The binder covers a surface of a bacterial RNA 2',3'-cyclic phosphodiesterase where strands bearing histidine, threonine and aromatic side chains are bordered by arginine-rich loops. All structures and binding outcomes here are computed by a model, and none is measured.

Target sequence: MSKPNWFVGIPIPGVELAARIPEPPSGIRRFHAQDLHLTVAFLGTCGEERARAGWDALVWTVPALDVTFGAIVPMGNPRRYSALSAVLDEGRDAVEAAMTASRDAICDAAGAARELRPAKAHVTVARPARSTTDGERRLALRWASAIDLRGVRVRLSEAALYTWNDDRASRLFRAVATRAFPP

Starting binder sequence: DEEFAFGLDEEDVRWFKKEFDELKENYDLDDRQILKQLLYAYSGNDNDIDQEEVEEFVEELLEIMKRMR

Backbone model:
């Protein structure tokens, strides 16, 4: 039986963003609006006790802010990606700086591996299945390239400790703790 | 085998090899830890990915990379 992942993230108020994401082509699953988030620190299968230790180590000094989104792009290799994500535009630098400043302490406290790559502020909106074909992945890139997120502006105002939802058919993730950004 | 290795072809494996060699030179981490980081970078890791699948992919990629040396 698969063990749930844990992570610290920022919930994305997703109604307007999700409304811009049309039905994807075959082999692609669109995230539910309530699953949209930006990851600060991935903790893997560390378990709840260690995840809460990581959560307690979160130091986030950036006040609530509005962000906008750029294009939806494949994360990593465009031929074999496992995520299609909107990269932040306005607000990106502030969010990435806060991620960089906070994520190592969270990972260390949880006993999870640190991320070696630079912070990249992005929101996954859809992903292929493991069985999704190369053709389906290519069609999905065309689908993603046609999505226009201009004008979507959301307010980031809290961090959350996330794990897998119990009923993953309805939602992928659930927040088990939240903390408002500073004023 | 495309199904076991996310359908990787020679170009994909060459990318992994290049990135792996660069990280190995700069970090004192074991090979599997490096490949996990690269898988997350390559796939755009999503928090809903089963970590047992990640481990299986890492082992398969190690075997493929050994055959290219």
């Amino acid at each position: 039986m698969s063990k749930p992942n844990w992570f610290v993230g920022i919930p994305i108020p997703g109604v307007e963003l999700a409304a811009r994401i049309p039905e994807p082509p075959s082999g692609i699953r669109r995230f539910h609006a309530q699953d949209l988030h930006l990851t600060v620190a991935f903790l893997g299968t560390c378990g709840e006790e260690r995840a809460r230790a990581g959560w307690d180590a979160l130091v986030w000094t950036v006040p609530a802010l509005d962000v906008t989104f750029g294009a939806i792009v494949p994360m990593g290799n465009p031929r074999r990606y496992s995520a299609l994500s909107a990269v932040l535009d306005e607000g990106r630098d502030a969010v990435e700086a806060a991620m960089t400043a906070s994520r190592d302490a969270i990972c260390d406290a949880a006993g999870a591996a640190r991320e070696l790559r630079p912070a990249k502020a992005h929101v996954t909106v859809a992903r292929p299945a493991r069985s999704t074909t190369d053709g389906e992945r290519r069609l999905a890139l065309r689908w993603a390239s046609a999505i226009d997120l201009r004008g979507v502006r959301v307010r980031l105002s809290e961090a959350a400790l996330y794990t897998w939802n119990d009923d993953r058919a309805s939602r992928l993730f659930r927040a088990v703790a939240t903390r408002a950004f500073p004023p | 085998d495309e199904e076991f290795a996310f359908g990787l072809d020679e170009e994909d494996v060459r990318w992994f090899k290049k990135e792996f060699d660069e990280l190995k030179e700069n970090y004192d981490l074991d090979d599997r830890q490096i490949l996990k980081q690269l898988l997350y970078a390559y796939s755009g890791n999503d928090n809903d990915i089963d970590q047992e699948e990640v481990e299986e992919f890492v082992e398969e990629l190690l075997e493929i990379m050994k055959r290219m040396r």

Each round edits the parent sequence, meaning the best binder so far, and is compared with it.

Round 1 changes loop asparagine 45, which only grazes the target's Ser82, to threonine. The edit is predicted to be harmless, with no clear gain, and the parent stays. Threonine also just brushes Ser82, so the exchange of small polar side chains probably matters little in this pose.

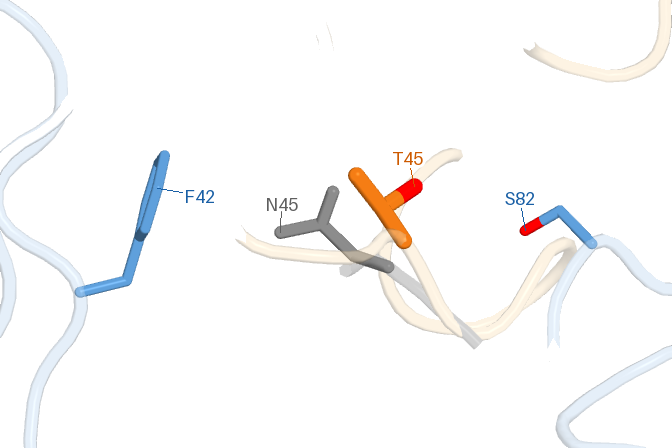
Asparagine 45 to threonine near target Phe42 and Ser82, with the old side chain gray, the new one orange and target residues blue. Each close-up shows one of several predicted models, with close polar atoms joined by dashes; the discussion ignores those that don't recur across predictions.

Round 2 changes loop asparagine 47 to methionine. The asparagine lies against the target's Phe7 and Phe173 and hydrogen-bonds to His37 and Thr39, while its backbone bonds to Asn5 and Trp164. Computed binding goes down sharply, and the edit is dropped. The model cannot place this variant reliably, perhaps because the site has no room for a longer side chain.

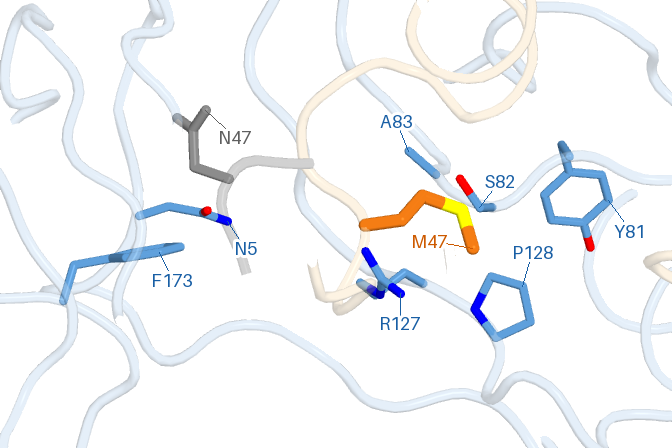
Asparagine 47 to methionine, overlaid on the parent's pose, near target Asn5, Arg127 and Phe173.

Round 3 changes leucine 23 to phenylalanine, glycine 44 to alanine, aspartate 46 to glutamate and glutamine 51 to isoleucine. Leu23 skims the target's Arg117, Gly44 skims Met75, Ser82 and Ala83, Asp46 has no consistent partner, and Gln51 rests on Phe42 and Thr45. The set is predicted to be very harmful and is discarded. No dependable arrangement emerges, and no single edit can be blamed.

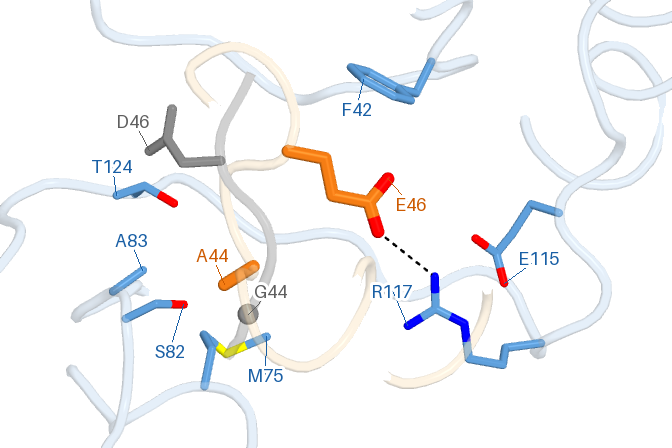
Aspartate 46 to glutamate and glycine 44 to alanine, with target Phe42, Ser82, Ala83 and Thr124.

Round 4 changes asparagine 47 to glycine, removing the side chain that meets the target's Phe7, His37, Thr39 and Phe173. The edit is predicted to stabilize the complex and enters the parent sequence. Glycine keeps the backbone bonds to Asn5 and Trp164, and the binder's Leu8 gains contact with target Arg80. Together with the methionine result, this suggests a tight site where backbone fit matters more than side-chain bonding.

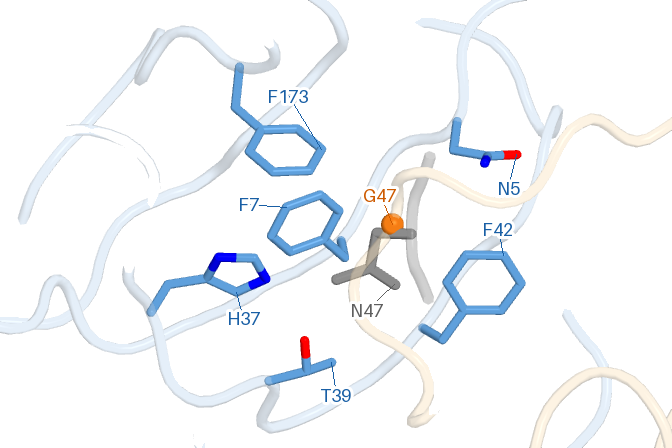
Asparagine 47 to glycine among target Asn5, Phe7, His37, Thr39 and Phe173.

Round 5 changes glutamate 19 in helix 2 to tryptophan. In this parent the glutamate makes only glancing contact with the target's Arg117. The variant is far less likely to bind, by the model, and is rejected. Tryptophan gains no firmer hold, and the binder's Leu8 and Asp12 lose interactions with target Arg80. Replacing an acid with a bulky ring beside an arginine may be unfavorable, though the local contacts explain little.

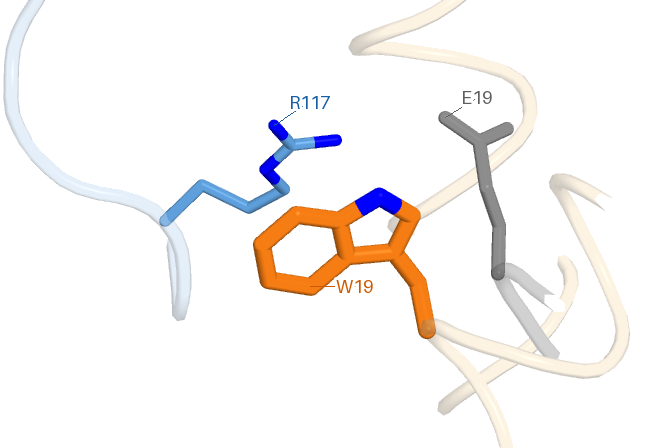
Glutamate 19 to tryptophan beside target Arg117.

Round 6 changes loop aspartate 50, hydrogen-bonded to the target's Ser2, to proline. The variant is superior by the score and becomes the parent. Proline sits against the target's Trp164, and the binder's Trp15 now meets target Gly76 and Pro78. Proline rings pair well with aromatic faces, and the restricted backbone may also steady the loop.

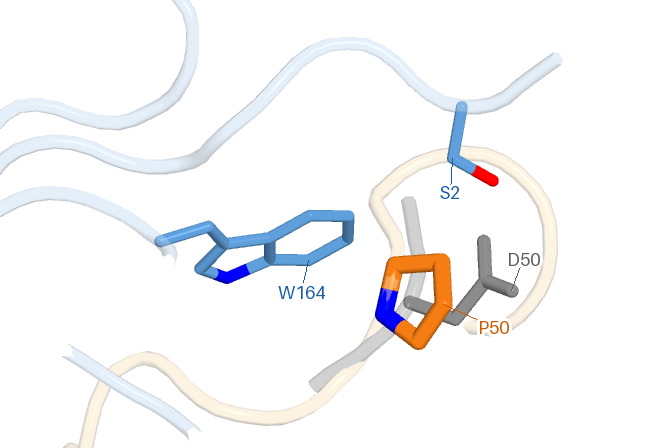
Aspartate 50 to proline with target Ser2 and Trp164.

Round 7 changes asparagine 45 to serine, glycine 47 to lysine, proline 50 to serine and glutamate 52 to glutamine. The Asn45 backbone now bonds to the target's Thr39, and that of Gly47 to Asn5 and Trp164. Pro50 rests on Trp164, and Glu52 bonds to Ser2. The combination is predicted to destabilize the complex severely and is not kept. Its placement is uncertain. Lysine could crowd position 47, as methionine may have done, but the edits are not separated.

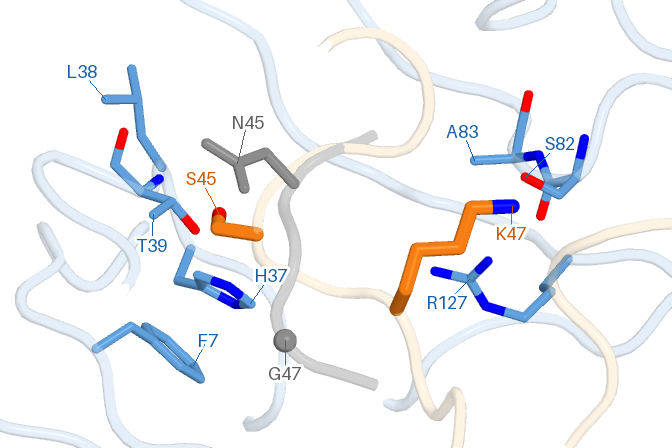
Glycine 47 to lysine and asparagine 45 to serine, overlaid on the parent's pose, near target Phe7, His37, Thr39 and Arg127.

Round 8 changes aspartate 12 in helix 2 to glutamate and tyrosine 42 in helix 3 to asparagine. Asp12 bonds to the target's Asn77 and forms salt bridges with Arg79 and Arg80. Tyr42 lies on Gly76, with its backbone bonded to Ser82. Computed binding goes up, and both edits are carried forward. Glu12 keeps the Arg79 bridge and leans on both arginines, although it nears the like-charged target Asp134. Asn42 hydrogen-bonds to the backbone of target Asn77 and Arg80. A compact amide plausibly suits this exposed backbone, but the gain belongs to the pair.

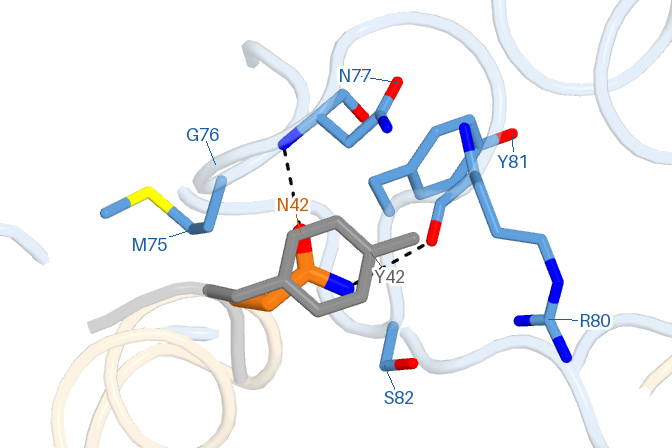
Tyrosine 42 to asparagine beside target Gly76, Asn77, Arg80 and Ser82.

Round 9 changes glutamate 3, a helix 1 residue with no lasting target contact, to leucine. The variant is greatly inferior by the score, so the parent stands. Leucine finds no partner either, while the binder's Glu12 shifts its contacts along the target's loop. The contacts do not explain so large a loss, though reduced negative charge could contribute.

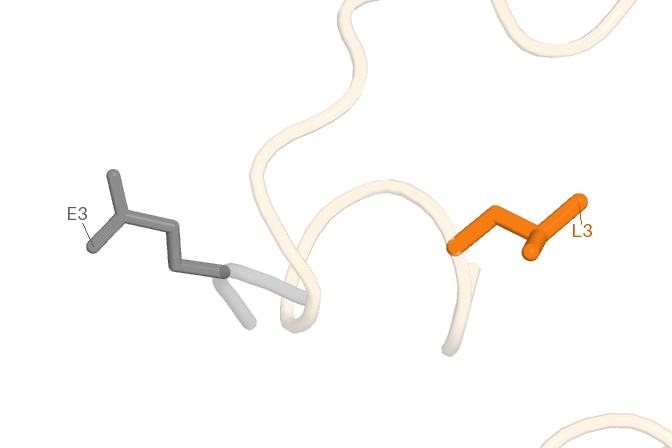
Glutamate 3 to leucine, with the old binder overlaid on the new pose and no target residue close enough to draw.

Round 10 changes glutamate 12 back to aspartate and asparagine 42 to arginine. Glu12 pairs with the target's Arg79, and Asn42 bonds to the backbone of Asn77, Arg80 and Ser82. The pair is predicted to be strongly harmful and is dropped. Asp12 lacks the salt bridge, and Arg42 only brushes target Met75, Gly76 and Ser82. The lost bonds and a positive charge beside an arginine-rich loop are both plausible causes.

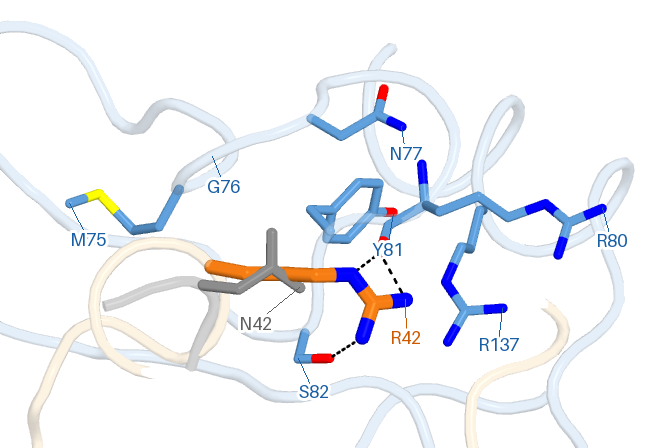
Asparagine 42 to arginine near target Met75, Gly76, Asn77, Arg80 and Ser82.

Round 11 changes glutamate 2 to isoleucine, serine 43 to alanine, glutamine 51 to glutamate and valine 58 to alanine. Glu2 and Val58 have no regular target partners. The Ser43 backbone bonds to the target's Arg127, and Gln51 bonds to Thr45. This variant is more likely to bind, by the model, and becomes the parent. Ala43 and Glu51 preserve those bonds, Ile2 and Ala58 still lack partners, and the binder's Leu23 regains contact with target Leu116. Such similar contacts leave the source of the gain unclear.

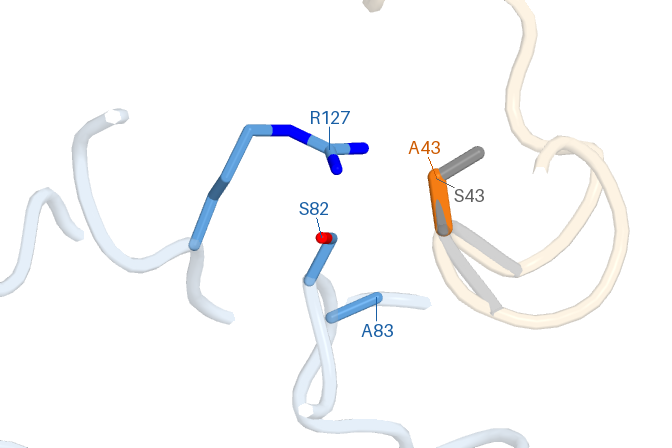
Serine 43 to alanine with target Ser82, Ala83 and Arg127.

Round 12 changes tryptophan 15 in helix 2, which covers the target's Gly76, Asn77 and Pro78, to glutamate. Computed binding goes down, and tryptophan is retained. Glutamate makes no sustained contact, and the binder's Glu11 loses its bridge to target Arg79. This stretch of the target's loop seems to need a broad ring more than another acid.

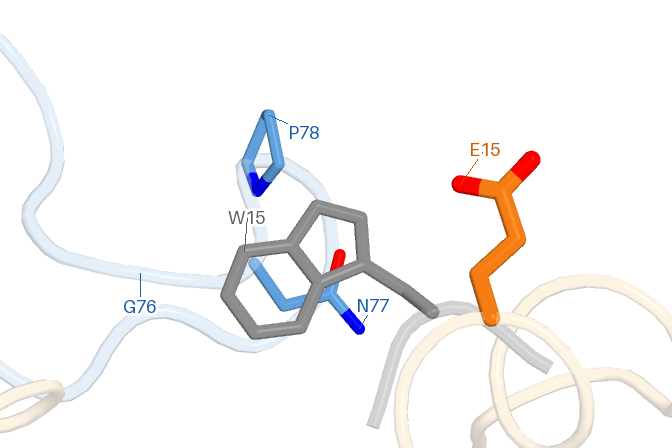
Tryptophan 15 to glutamate beside target Gly76, Asn77 and Pro78.

Round 13 changes glutamate 11 to glutamine, glutamine 37 to histidine, glycine 44 to tryptophan and asparagine 45 to arginine. Glu11 pairs with the target's Arg79, while Gln37 bonds to the Arg114 backbone and touches Leu116. The backbones of Gly44 and Asn45 bond to target His122 and Thr39, respectively. The set is predicted to destabilize the complex greatly and is discarded. The model settles on no trustworthy structure. Added bulk in a closely fitted loop and a more positive charge may both contribute.

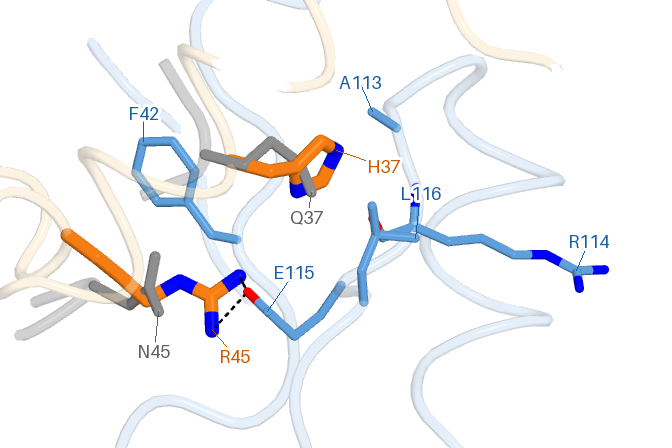
Asparagine 45 to arginine and glutamine 37 to histidine, with target Phe42, Arg114 and Leu116.

Round 14 changes loop aspartate 48 to serine. The aspartate forms salt bridges with the target's Arg29, Arg127 and Arg168 and lies against Leu172 and Phe173. The edit is predicted to be harmful and is not adopted. Serine keeps only a hydrogen bond to Arg127, and a neutral hydroxyl presumably cannot offset the clustered positive charge.

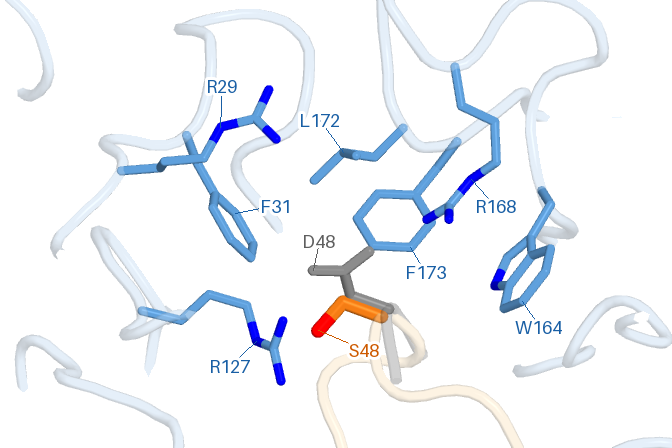
Aspartate 48 to serine among target Arg29, Arg127, Arg168, Leu172 and Phe173.

Round 15 changes leucine 23 in helix 2, which touches the target's Leu116, to valine. Computed binding is essentially unchanged, and the parent keeps leucine. Valine also reaches Leu116, suggesting that either aliphatic side chain serves this hydrophobic patch.

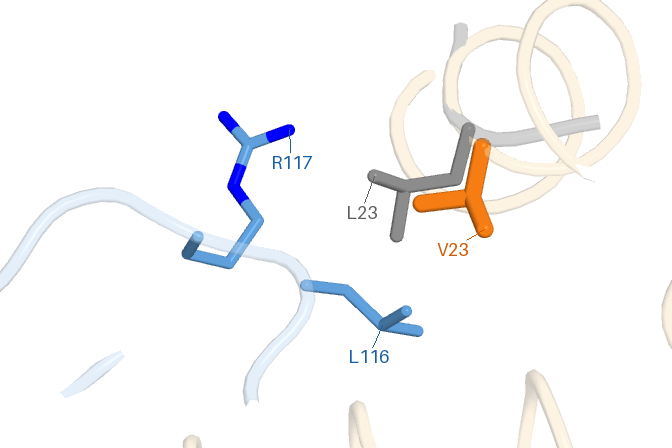
Leucine 23 to valine near target Leu116 and Arg117.

Round 16 changes aspartate 48, the partner of the target's Arg29, Arg127 and Arg168, to isoleucine. The variant is inferior by the score, and aspartate stays. Isoleucine nestles against Arg127 and Leu172 but cannot form salt bridges. Since both polar and hydrophobic neutral replacements fall short, the charge is probably what matters.

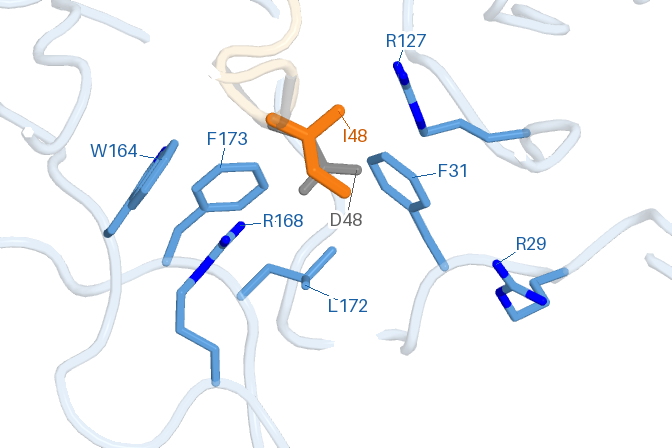
Aspartate 48 to isoleucine among target Arg29, Arg127, Arg168 and Leu172.

The best design is the round 11 parent, which carries the edits of rounds 4, 6, 8 and 11. It is far more likely to bind than the starting design, by the model, and its interface is predicted with confidence.

Final binder sequence: DIEFAFGLDEEEVRWFKKEFDELKENYDLDDRQILKQLLYANAGNDGDIPEEEVEEFAEELLEIMKRMR

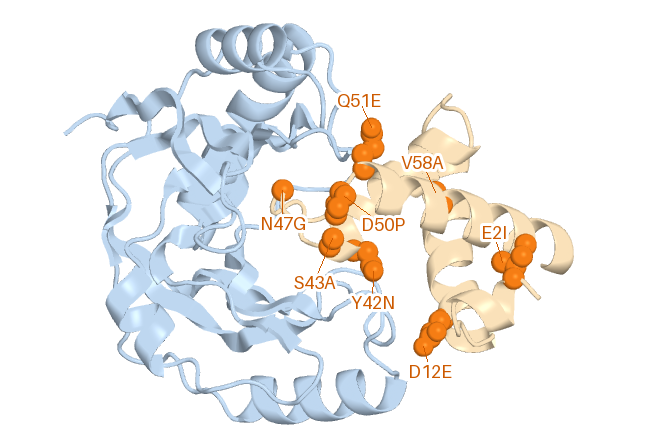
The whole final complex, with the target pale blue, the binder pale orange and side chains that differ from the start as orange spheres.

The predictions favor a binder that lays a compact, acidic loop across the target's strands. Backbone bonds from binder residues 43 to 49 reach the target's Arg127, His122, Thr39, His37, Asn5 and Trp164. Within that loop, position 47 does best as glycine, position 48 needs a negative charge for the arginine cluster, and Asp46 also pairs with target Arg127. Proline at position 50 suits the target's Trp164.

Around the loop, the model favors a broad aromatic at position 15 against target Gly76 to Pro78, and leucine or valine at position 23 against target Leu116. The best design also presents Asp9, Glu11 and Glu12 to target Arg79 and Asn42 to the neighboring backbone, although these are not tested singly. The predictions argue against long side chains at position 47, loss of the tryptophan at 15, and neutral replacements for the aspartate at 48. They also disfavor leucine at 3 and tryptophan at 19, where the original glutamates make little or no contact when edited. Every variant that introduces lysine or arginine fares much worse, though always alongside other edits.